A tryptophan sits among the helices of this binding site, with methionine and phenylalanine side chains nearby and many arginines and lysines around them. The target is a DNA alkylation repair protein from Faecalibaculum, possibly a single domain of it, and the binder is a two-helix minibinder of 76 residues. Every structure and outcome here comes from prediction, and no affinity has been measured.

Target sequence: MKRKEIRESLCRGQPGSVAAGLQDLADPVYQAFFARLVPEGEVLGVKMPALRTWAKGLSEEERQSFMTHLPHRYVEENQAHVLMINEIREFGAAADALRRFAPFADNWAVTDALNPRAFRCDPDTESLACELLRDDNPYAVRMGMLILMRRFLKTDPHLPQILAVRRSHDTLAMMTAWFLAELAIHDPEAVLDVIDTLDWATAKRLGQKVRDSRRIGQNVKDRISEACRRRRPMPVH

Starting binder sequence: MSEREAVLEQLAILKEDKKEMKEEREGAVDKLEEKAESDGDDSEEIIEELEEDLEQYDQMIDMLRFLIERAEEKLQ

Backbone model:
């Protein structure tokens, strides 16, 4: 689909009806595939490269209209929303947009697209991430963990706050394991010091992530894997 | 088309998309290296923007990797 055709589609849509422009980009075979991976949401079937091009092609007025109409219906609309947050250059506006969006984040494919340009160098990013860790929505908490993992692992990962998060939703066991595996690249002793506090579901995922890593030395892999195995519940005889 | 054949087709497409994204990333790395060798007054701002672009490429590559892993699990 050419850029001009995408733009003309967008101009036909009502505010909050951007799905009509996106439907022209949908592939039914990809839709069936992607829907299996994100069962929480309704999937159109738009691939990320096409979605990114579509989102960048909106005028400022179209983007503002789209971002004010929450909730969105489709996973790809929520992904596009996050991609639009990523391109906001002024921190206050990006933070406000993220806060407005956070209640509507409902799957990993949406949250993991978050990488705002405005958060790279702004000193308030750390406090925003910690605010998200206290959110009632586990996917907002996941976004807070993602920000800390990507930007603060070497300075202050806020590991006590990460570990204090109640992991009532599986996405948080997965994200905590991912976070700890990334931390283990730079500070394996900090990870080893906390494994004995992990539930088995999180420890199991951490062991898997560490074994699969190409950036962790074998000695560290062995030590973390052994510590994680000790979390396994004893079989009942 | 069977479900397995559909997954295999999507897996091949995802791997091609990931390869293309890596090639675009390599182009951005080349630009960054060229700018790091120049003595222009504006080089710091341009370098920062290129570094941001690399982070975006890496994020897209990681999401494509995750999709590939999910598809491979479906085939087992």
């Amino acid at each position: 689909m050419k850029r001009k055709e995408i733009r003309e589609s967008l101009c036909r849509g009502q505010p909050g009806s951007v799905a009509a422009g996106l439907q022209d980009l949908a592939d039914p075979v990809y839709q069936a595939f992607f829907a299996r991976l994100v069962p929480e949401g309704e999937v159109l079937g738009v691939k990320m490269p096409a979605l990114r091009t579509w989102a960048k092609g909106l005028s400022e007025e179209e983007r503002q209209s789209f971002m004010t109409h929450l909730p969105h219906r489709y996973v790809e609309e929520n992904q596009a929303h996050v991609l639009m947050i990523n391109e906001i250059r002024e921190f206050g506006a990006a933070a406000d947009a993220l806060r407005r969006f956070a209640p509507f984040a409902d799957n990993w494919a949406v949250t993991d697209a978050l990488n705002p340009r405005a958060f790279r160098c702004d000193p308030d990013t750390e406090s925003l991430a910690c605010e998200l860790l206290r959110d009632d929505n586990p996917y907002a908490v996941r976004m807070g963990m993602l920000i800390l993992m990507r930007r603060f692992l070497k300075t202050d990962p806020h590991l006590p706050q990460i570990l204090a998060v109640r992991r009532s939703h599986d996405t948080l066991a997965m994200m905590t394991a991912w976070f700890l595996a990334e931390l283990a690249i730079h500070d394996p002793e900090a990870v080893l010091d906390v494994i004995d506090t992990l539930d088995w579901a999180t420890a199991k995922r951490l062991g898997q992530k560490v074994r699969d890593s190409r950036r962790i030395g074998q000695n560290v892999k062995d030590r973390i894997s052994e510590a994680c195995r000790r979390r396994r519940p004893m079989p009942v005889h | 088309m069977s479900e397995r054949e559909a997954v295999l087709e999507q897996l091949a497409i995802l791997k091609e998309d990931k390869k293309e994204m890596k090639e675009e990333r390599e182009g951005a790395v080349d630009k960054l290296e060229e700018k790091a060798e120049s003595d222009g007054d504006d080089s710091e701002e341009i370098i920062e923007e290129l570094e941001e672009d690399l982070e975006q490429y890496d994020q897209m590559i990681d999401m494509l990797r995750f999709l590939i892993e999910r598809a491979e699990e479906k085939l087992q």

In the starting model, the binder's first helix lies against target Tyr30, Phe33 and Arg36. Its second helix runs past target Met48, Trp108 and Ala113, and its acidic residues pair with target arginines including Arg89, Arg117 and Arg120.

## Step 1: A6L

The likely effect of A6L is a gain in predicted affinity. Ala6, on the binder's first helix, makes no lasting contact with the target, whereas leucine reaches target Ala32 and Phe33. The longer side chain probably covers nonpolar surface that alanine leaves open. Binder Gln10 loses its contact with target Tyr30, but the mutation comes out ahead and is carried forward.

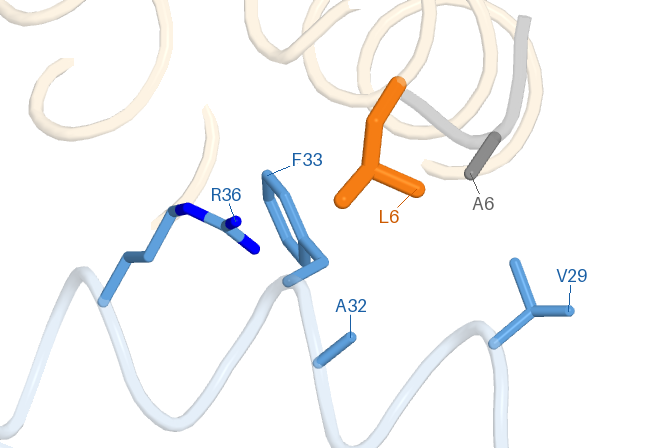
A6L near target Val29, Ala32, Phe33 and Arg36, with the old side chain in gray, the new one in orange and target residues in blue. Only one of the repeated predictions is pictured each time, with dashes for its possible hydrogen bonds; the text goes by what most predictions agree on, which may be fewer bonds.

## Step 2: D62F

The modeled complex suggests that D62F binds much more tightly than the best design so far. Asp62, on the binder's second helix, has no stable partner. Phenylalanine rests against target Ala113, Asn115 and Arg150, a surface that plausibly suits a flat ring, since aromatics can lie along amide and guanidinium groups. Nearby, binder Met63 trades target Ala109 for Leu83. The mutation is kept.

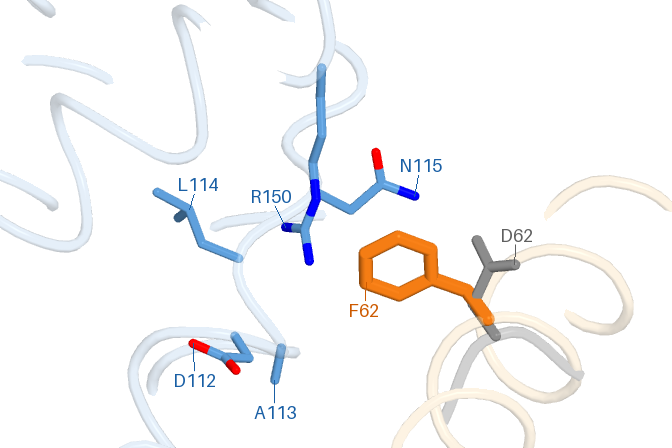
D62F beside target Ala113, Asn115 and Arg150, with the old binder overlaid on the new pose.

## Step 3: Q56S

Q56S is predicted to make the binder more potent. At this point Gln56, on the second helix, hydrogen bonds to target Arg52 and Glu87 and leans against Arg52. Serine retains only the hydrogen bond to Arg52, but the first helix gains contacts: binder Asp17 meets target Pro49, and binder Met21 meets Pro49 and Arg52. The smaller side chain may let the binder settle closer. Q56S joins A6L and D62F in the best design so far.

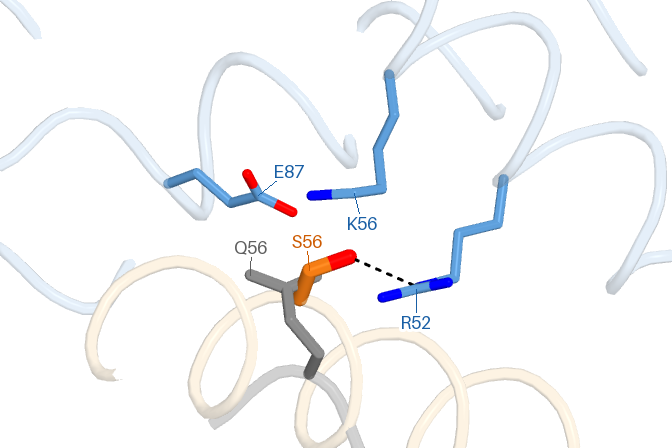
Q56S with target Arg52, Lys56 and Glu87.

## Step 4: R70E

R70E sharply lowers predicted affinity. Binder Arg70 lies against target Trp108 and forms a salt bridge with Asp112, though it is also near the positive Arg142 and Lys209. Glutamate still touches Trp108 but loses the bridge, the pose shifts, and binder Asp17 and Met21 come away from the target. Pairing with Asp112 apparently matters more than relieving the nearby positive charge. Arg70 stays.

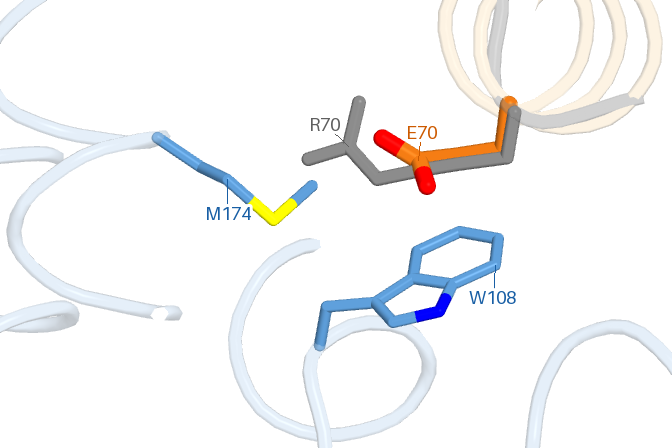
R70E near target Trp108 and Met174, with the old binder overlaid on the new pose.

## Step 5: E9W

With E9W, the binder is expected to bind far less tightly. Glu9, on the first helix, only grazes target Val29, and with tryptophan there the complex can no longer be modeled reliably. So marginal a contact does not explain so large a loss. The mutation is dropped.

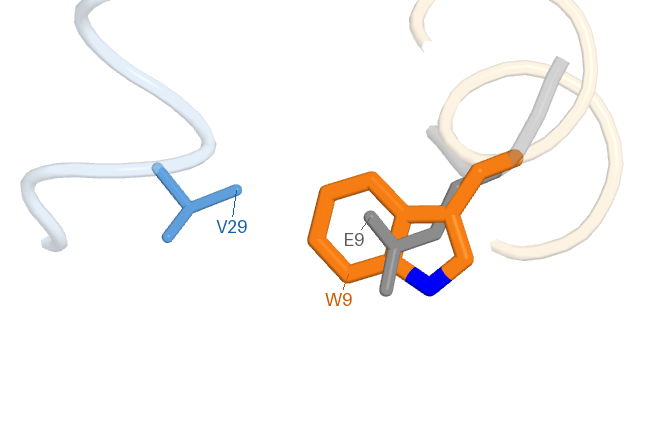
E9W near target Val29, with the variant overlaid on the earlier design's pose.

## Step 6: F66W

F66W probably brings a large loss in predicted affinity. Binder Phe66 fits against target Trp108, Ala109, Asp112 and Ala113. Tryptophan keeps Trp108 and Asp112 but leaves both alanines, and binder Arg70, a helical turn away, loses its salt bridge to Asp112. The larger ring seems to fit this surface poorly and to disturb its neighbor, so Phe66 is retained.

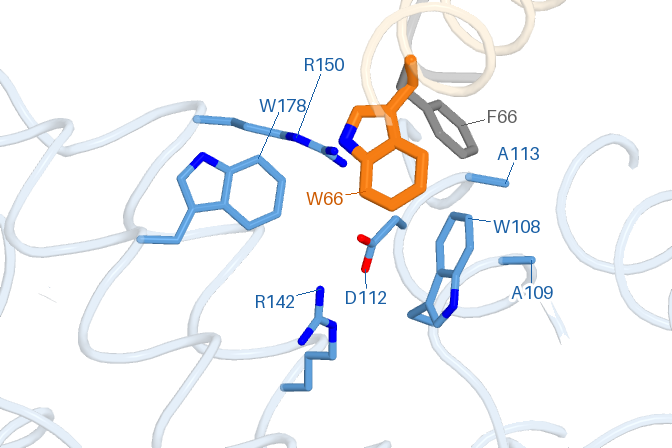
F66W among target Trp108, Ala109, Asp112 and Ala113.

## Step 7: V7I

In the model, V7I leaves binding about the same as in the best design so far. Valine and isoleucine at this first-helix position both touch target Phe33. They are similar branched, nonpolar side chains, and the extra carbon finds no new partner. The design keeps Val7.

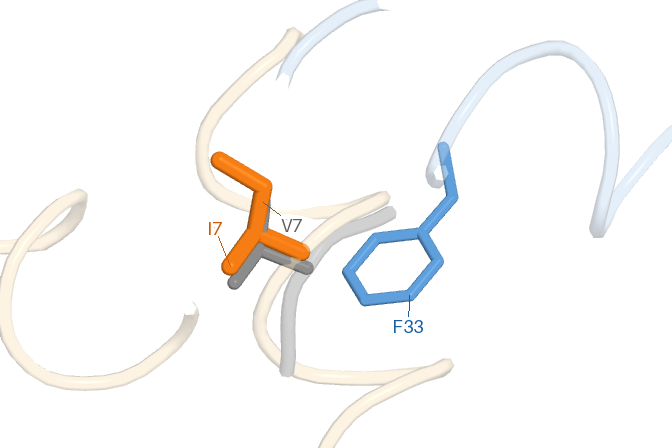
V7I next to target Phe33.

## Step 8: F62T

F62T is predicted to leave the binder far less potent. Threonine holds none of the contacts that binder Phe62 makes with target Ala113, Asn115 and Arg150, presumably because it is too short. Binder Asp17 also loses target Pro49, and the salt bridge from binder Asp53 to target Lys56 breaks. New contacts, such as binder Phe66 with target Trp178, do not compensate, and Phe62 stays.

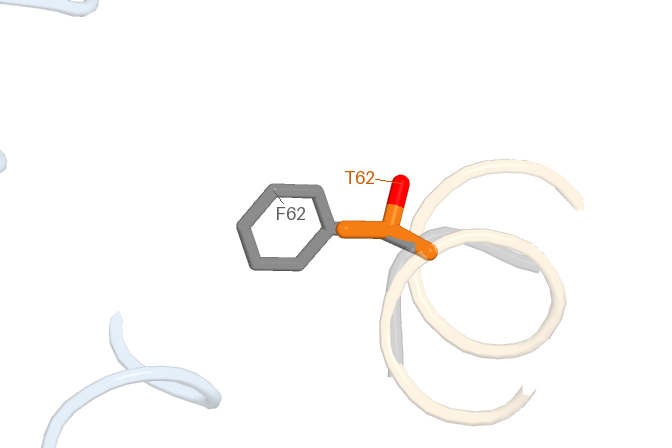
F62T, with the old binder overlaid on the new pose and no target residue close enough to draw.

## Step 9: E55D

E55D cuts computed affinity substantially. Glu55, on the second helix, forms salt bridges with target Arg117 and Arg120 and lies along the Arg117 side chain. Aspartate preserves both bridges but gives up that packing, and its carboxylate sits near the negative target Glu87. Side-chain length appears to matter here as well as charge, so Glu55 is retained.

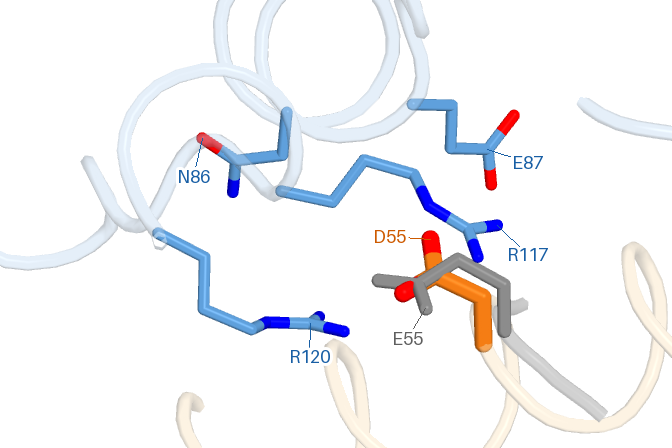
E55D with target Asn86, Glu87, Arg117 and Arg120.

## Step 10: Q59W

After Q59W, the binder is expected to hold the target much more weakly. Binder Gln59 rests against target Asn86 and hydrogen bonds both to it and to the backbone of Asn115. Tryptophan touches Asn115 and Arg150 but makes neither bond, and the link from binder Asp53 to target Lys56 is lost too. Bulk seems a poor substitute for a well-placed amide. The mutation is not kept.

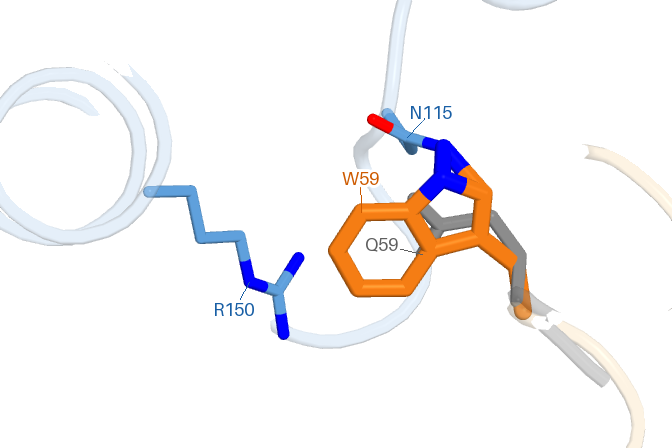
Q59W near target Asn115 and Arg150, with the old binder overlaid on the new pose.

## Step 11: L67I

L67I probably makes no real difference to predicted affinity. Binder Leu67 sits against target Phe34, Met48 and Trp108. Isoleucine keeps Phe34 and Met48 but no longer reaches Trp108, which suggests that this hydrophobic patch tolerates a small change of shape. Leu67 remains.

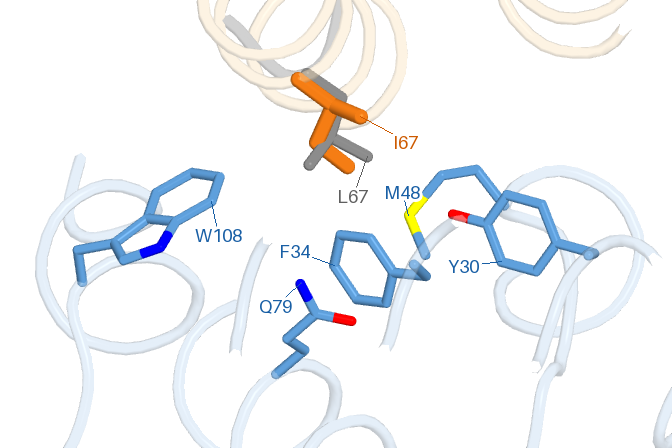
L67I among target Phe34, Met48 and Trp108.

## Step 12: M63W

The modeled complex indicates that M63W loosens binding relative to the best design so far. Binder Met63 contacts target Met48, Gln79, Leu83 and Ala113. Tryptophan exchanges Gln79 and Leu83 for Phe34, Trp108 and Ala109, while binder Asp17 and Met21 lose their hold around target Pro49. The rigid ring may prop the binder away where flexible methionine lets it settle. Met63 stays.

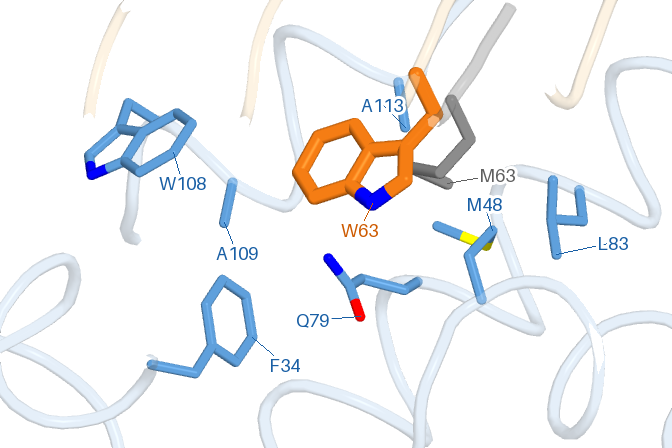
M63W surrounded by target Phe34, Met48, Gln79, Leu83, Trp108 and Ala113.

## Step 13: E3T

E3T is predicted to leave the binder about equally potent. Glu3, near the start of the first helix, touches target Arg36 and forms a salt bridge with it. Threonine keeps the contact without the charge pair, so this peripheral bridge probably contributes little. With no gain, Glu3 is left in place.

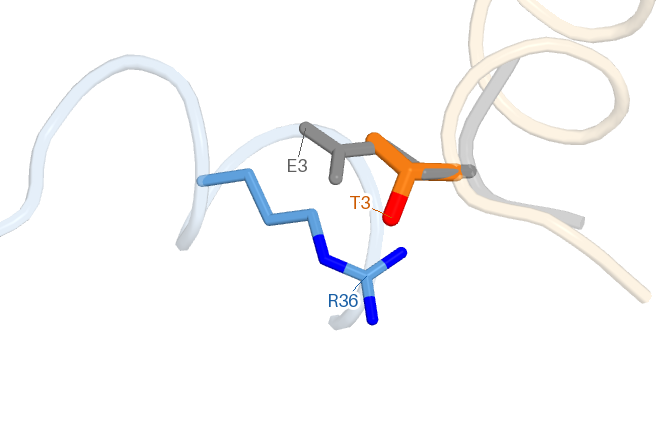
E3T beside target Arg36.

## Step 14: E73W

E73W greatly reduces predicted affinity. Glu73, near the end of the second helix, forms a salt bridge with target Lys209, and tryptophan finds no lasting partner in its place. Farther off, binder Met21 and Tyr57 lose target Arg52, and binder Asp17 loses target Pro49. The charge pair may help to hold the whole binder in position. Glu73 is retained.

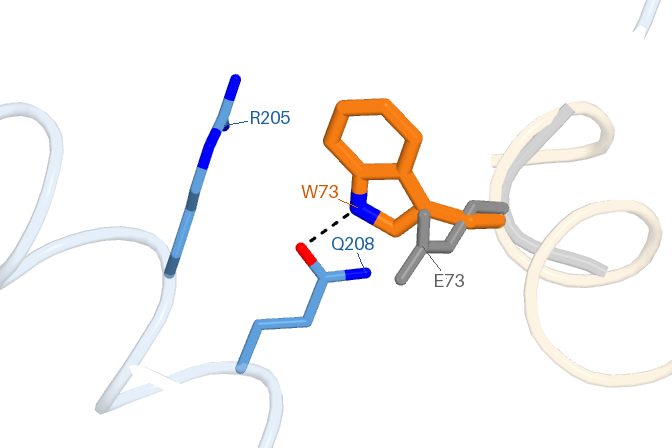
E73W near target Arg205 and Gln208, with the old binder overlaid on the new pose.

## Step 15: F62D

Following F62D, the binder is expected to bind far less tightly. The mutation restores the starting aspartate, removing the ring that lies against target Ala113, Asn115 and Arg150, and no reliable binding arrangement emerges. Together with steps 2 and 8, this suggests that the position needs more reach and surface than a short polar side chain offers. Phe62 stays.

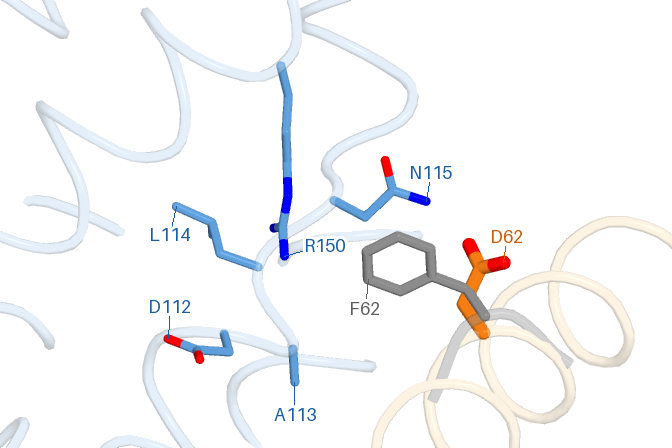
F62D near target Ala113, Asn115 and Arg150, with the variant overlaid on the earlier design's pose.

## The resulting design and the target's preferences

The best design overall is the one from step 3, carrying A6L, Q56S and D62F. It is predicted to bind far better than the starting binder, and its interface is modeled with confidence.

Final binder sequence: MSERELVLEQLAILKEDKKEMKEEREGAVDKLEEKAESDGDDSEEIIEELEEDLESYDQMIFMLRFLIERAEEKLQ

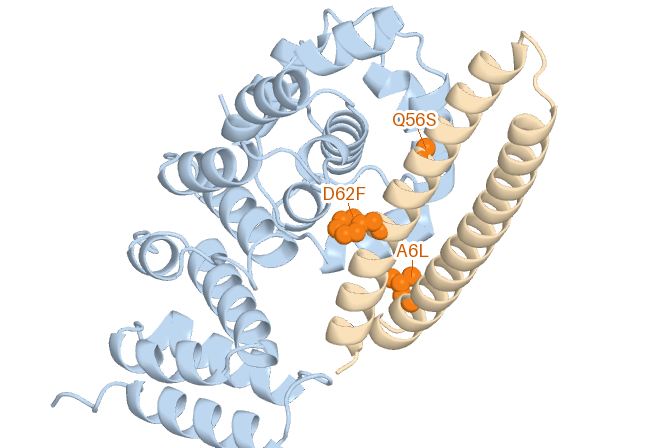
The whole final complex, with the target in pale blue, the binder in pale orange and the side chains that differ from the start as orange spheres.

The predictions favor a closely fitted hydrophobic face on the binder's second helix. That means phenylalanine at position 62 against target Ala113, Asn115 and Arg150, flexible methionine at 63 beside target Met48 and Leu83, and phenylalanine at 66 against target Trp108. Position 67 accepts leucine or isoleucine. On the first helix, leucine at 6 and valine or isoleucine at 7 cover target Phe33.

Around that face, the models favor polar side chains of the right length and charge. Binder Glu55 pairs with target Arg117 and Arg120, binder Arg70 with target Asp112, and binder Glu73 with target Lys209. Binder Gln59 hydrogen bonds to target Asn86 and the Asn115 backbone, and a small serine at 56 bonds to target Arg52. The salt bridge at binder position 3 appears dispensable.

The predictions argue against short polar residues at binder position 62, shortening Glu55 and reversing the charge at 70. They also disfavor tryptophan everywhere it is tried, at 9, 59, 63, 66 and 73. Added bulk helps in these models where a nonpolar side chain reaches uncovered target surface, and hurts where it displaces a good fit, a hydrogen bond or a salt bridge.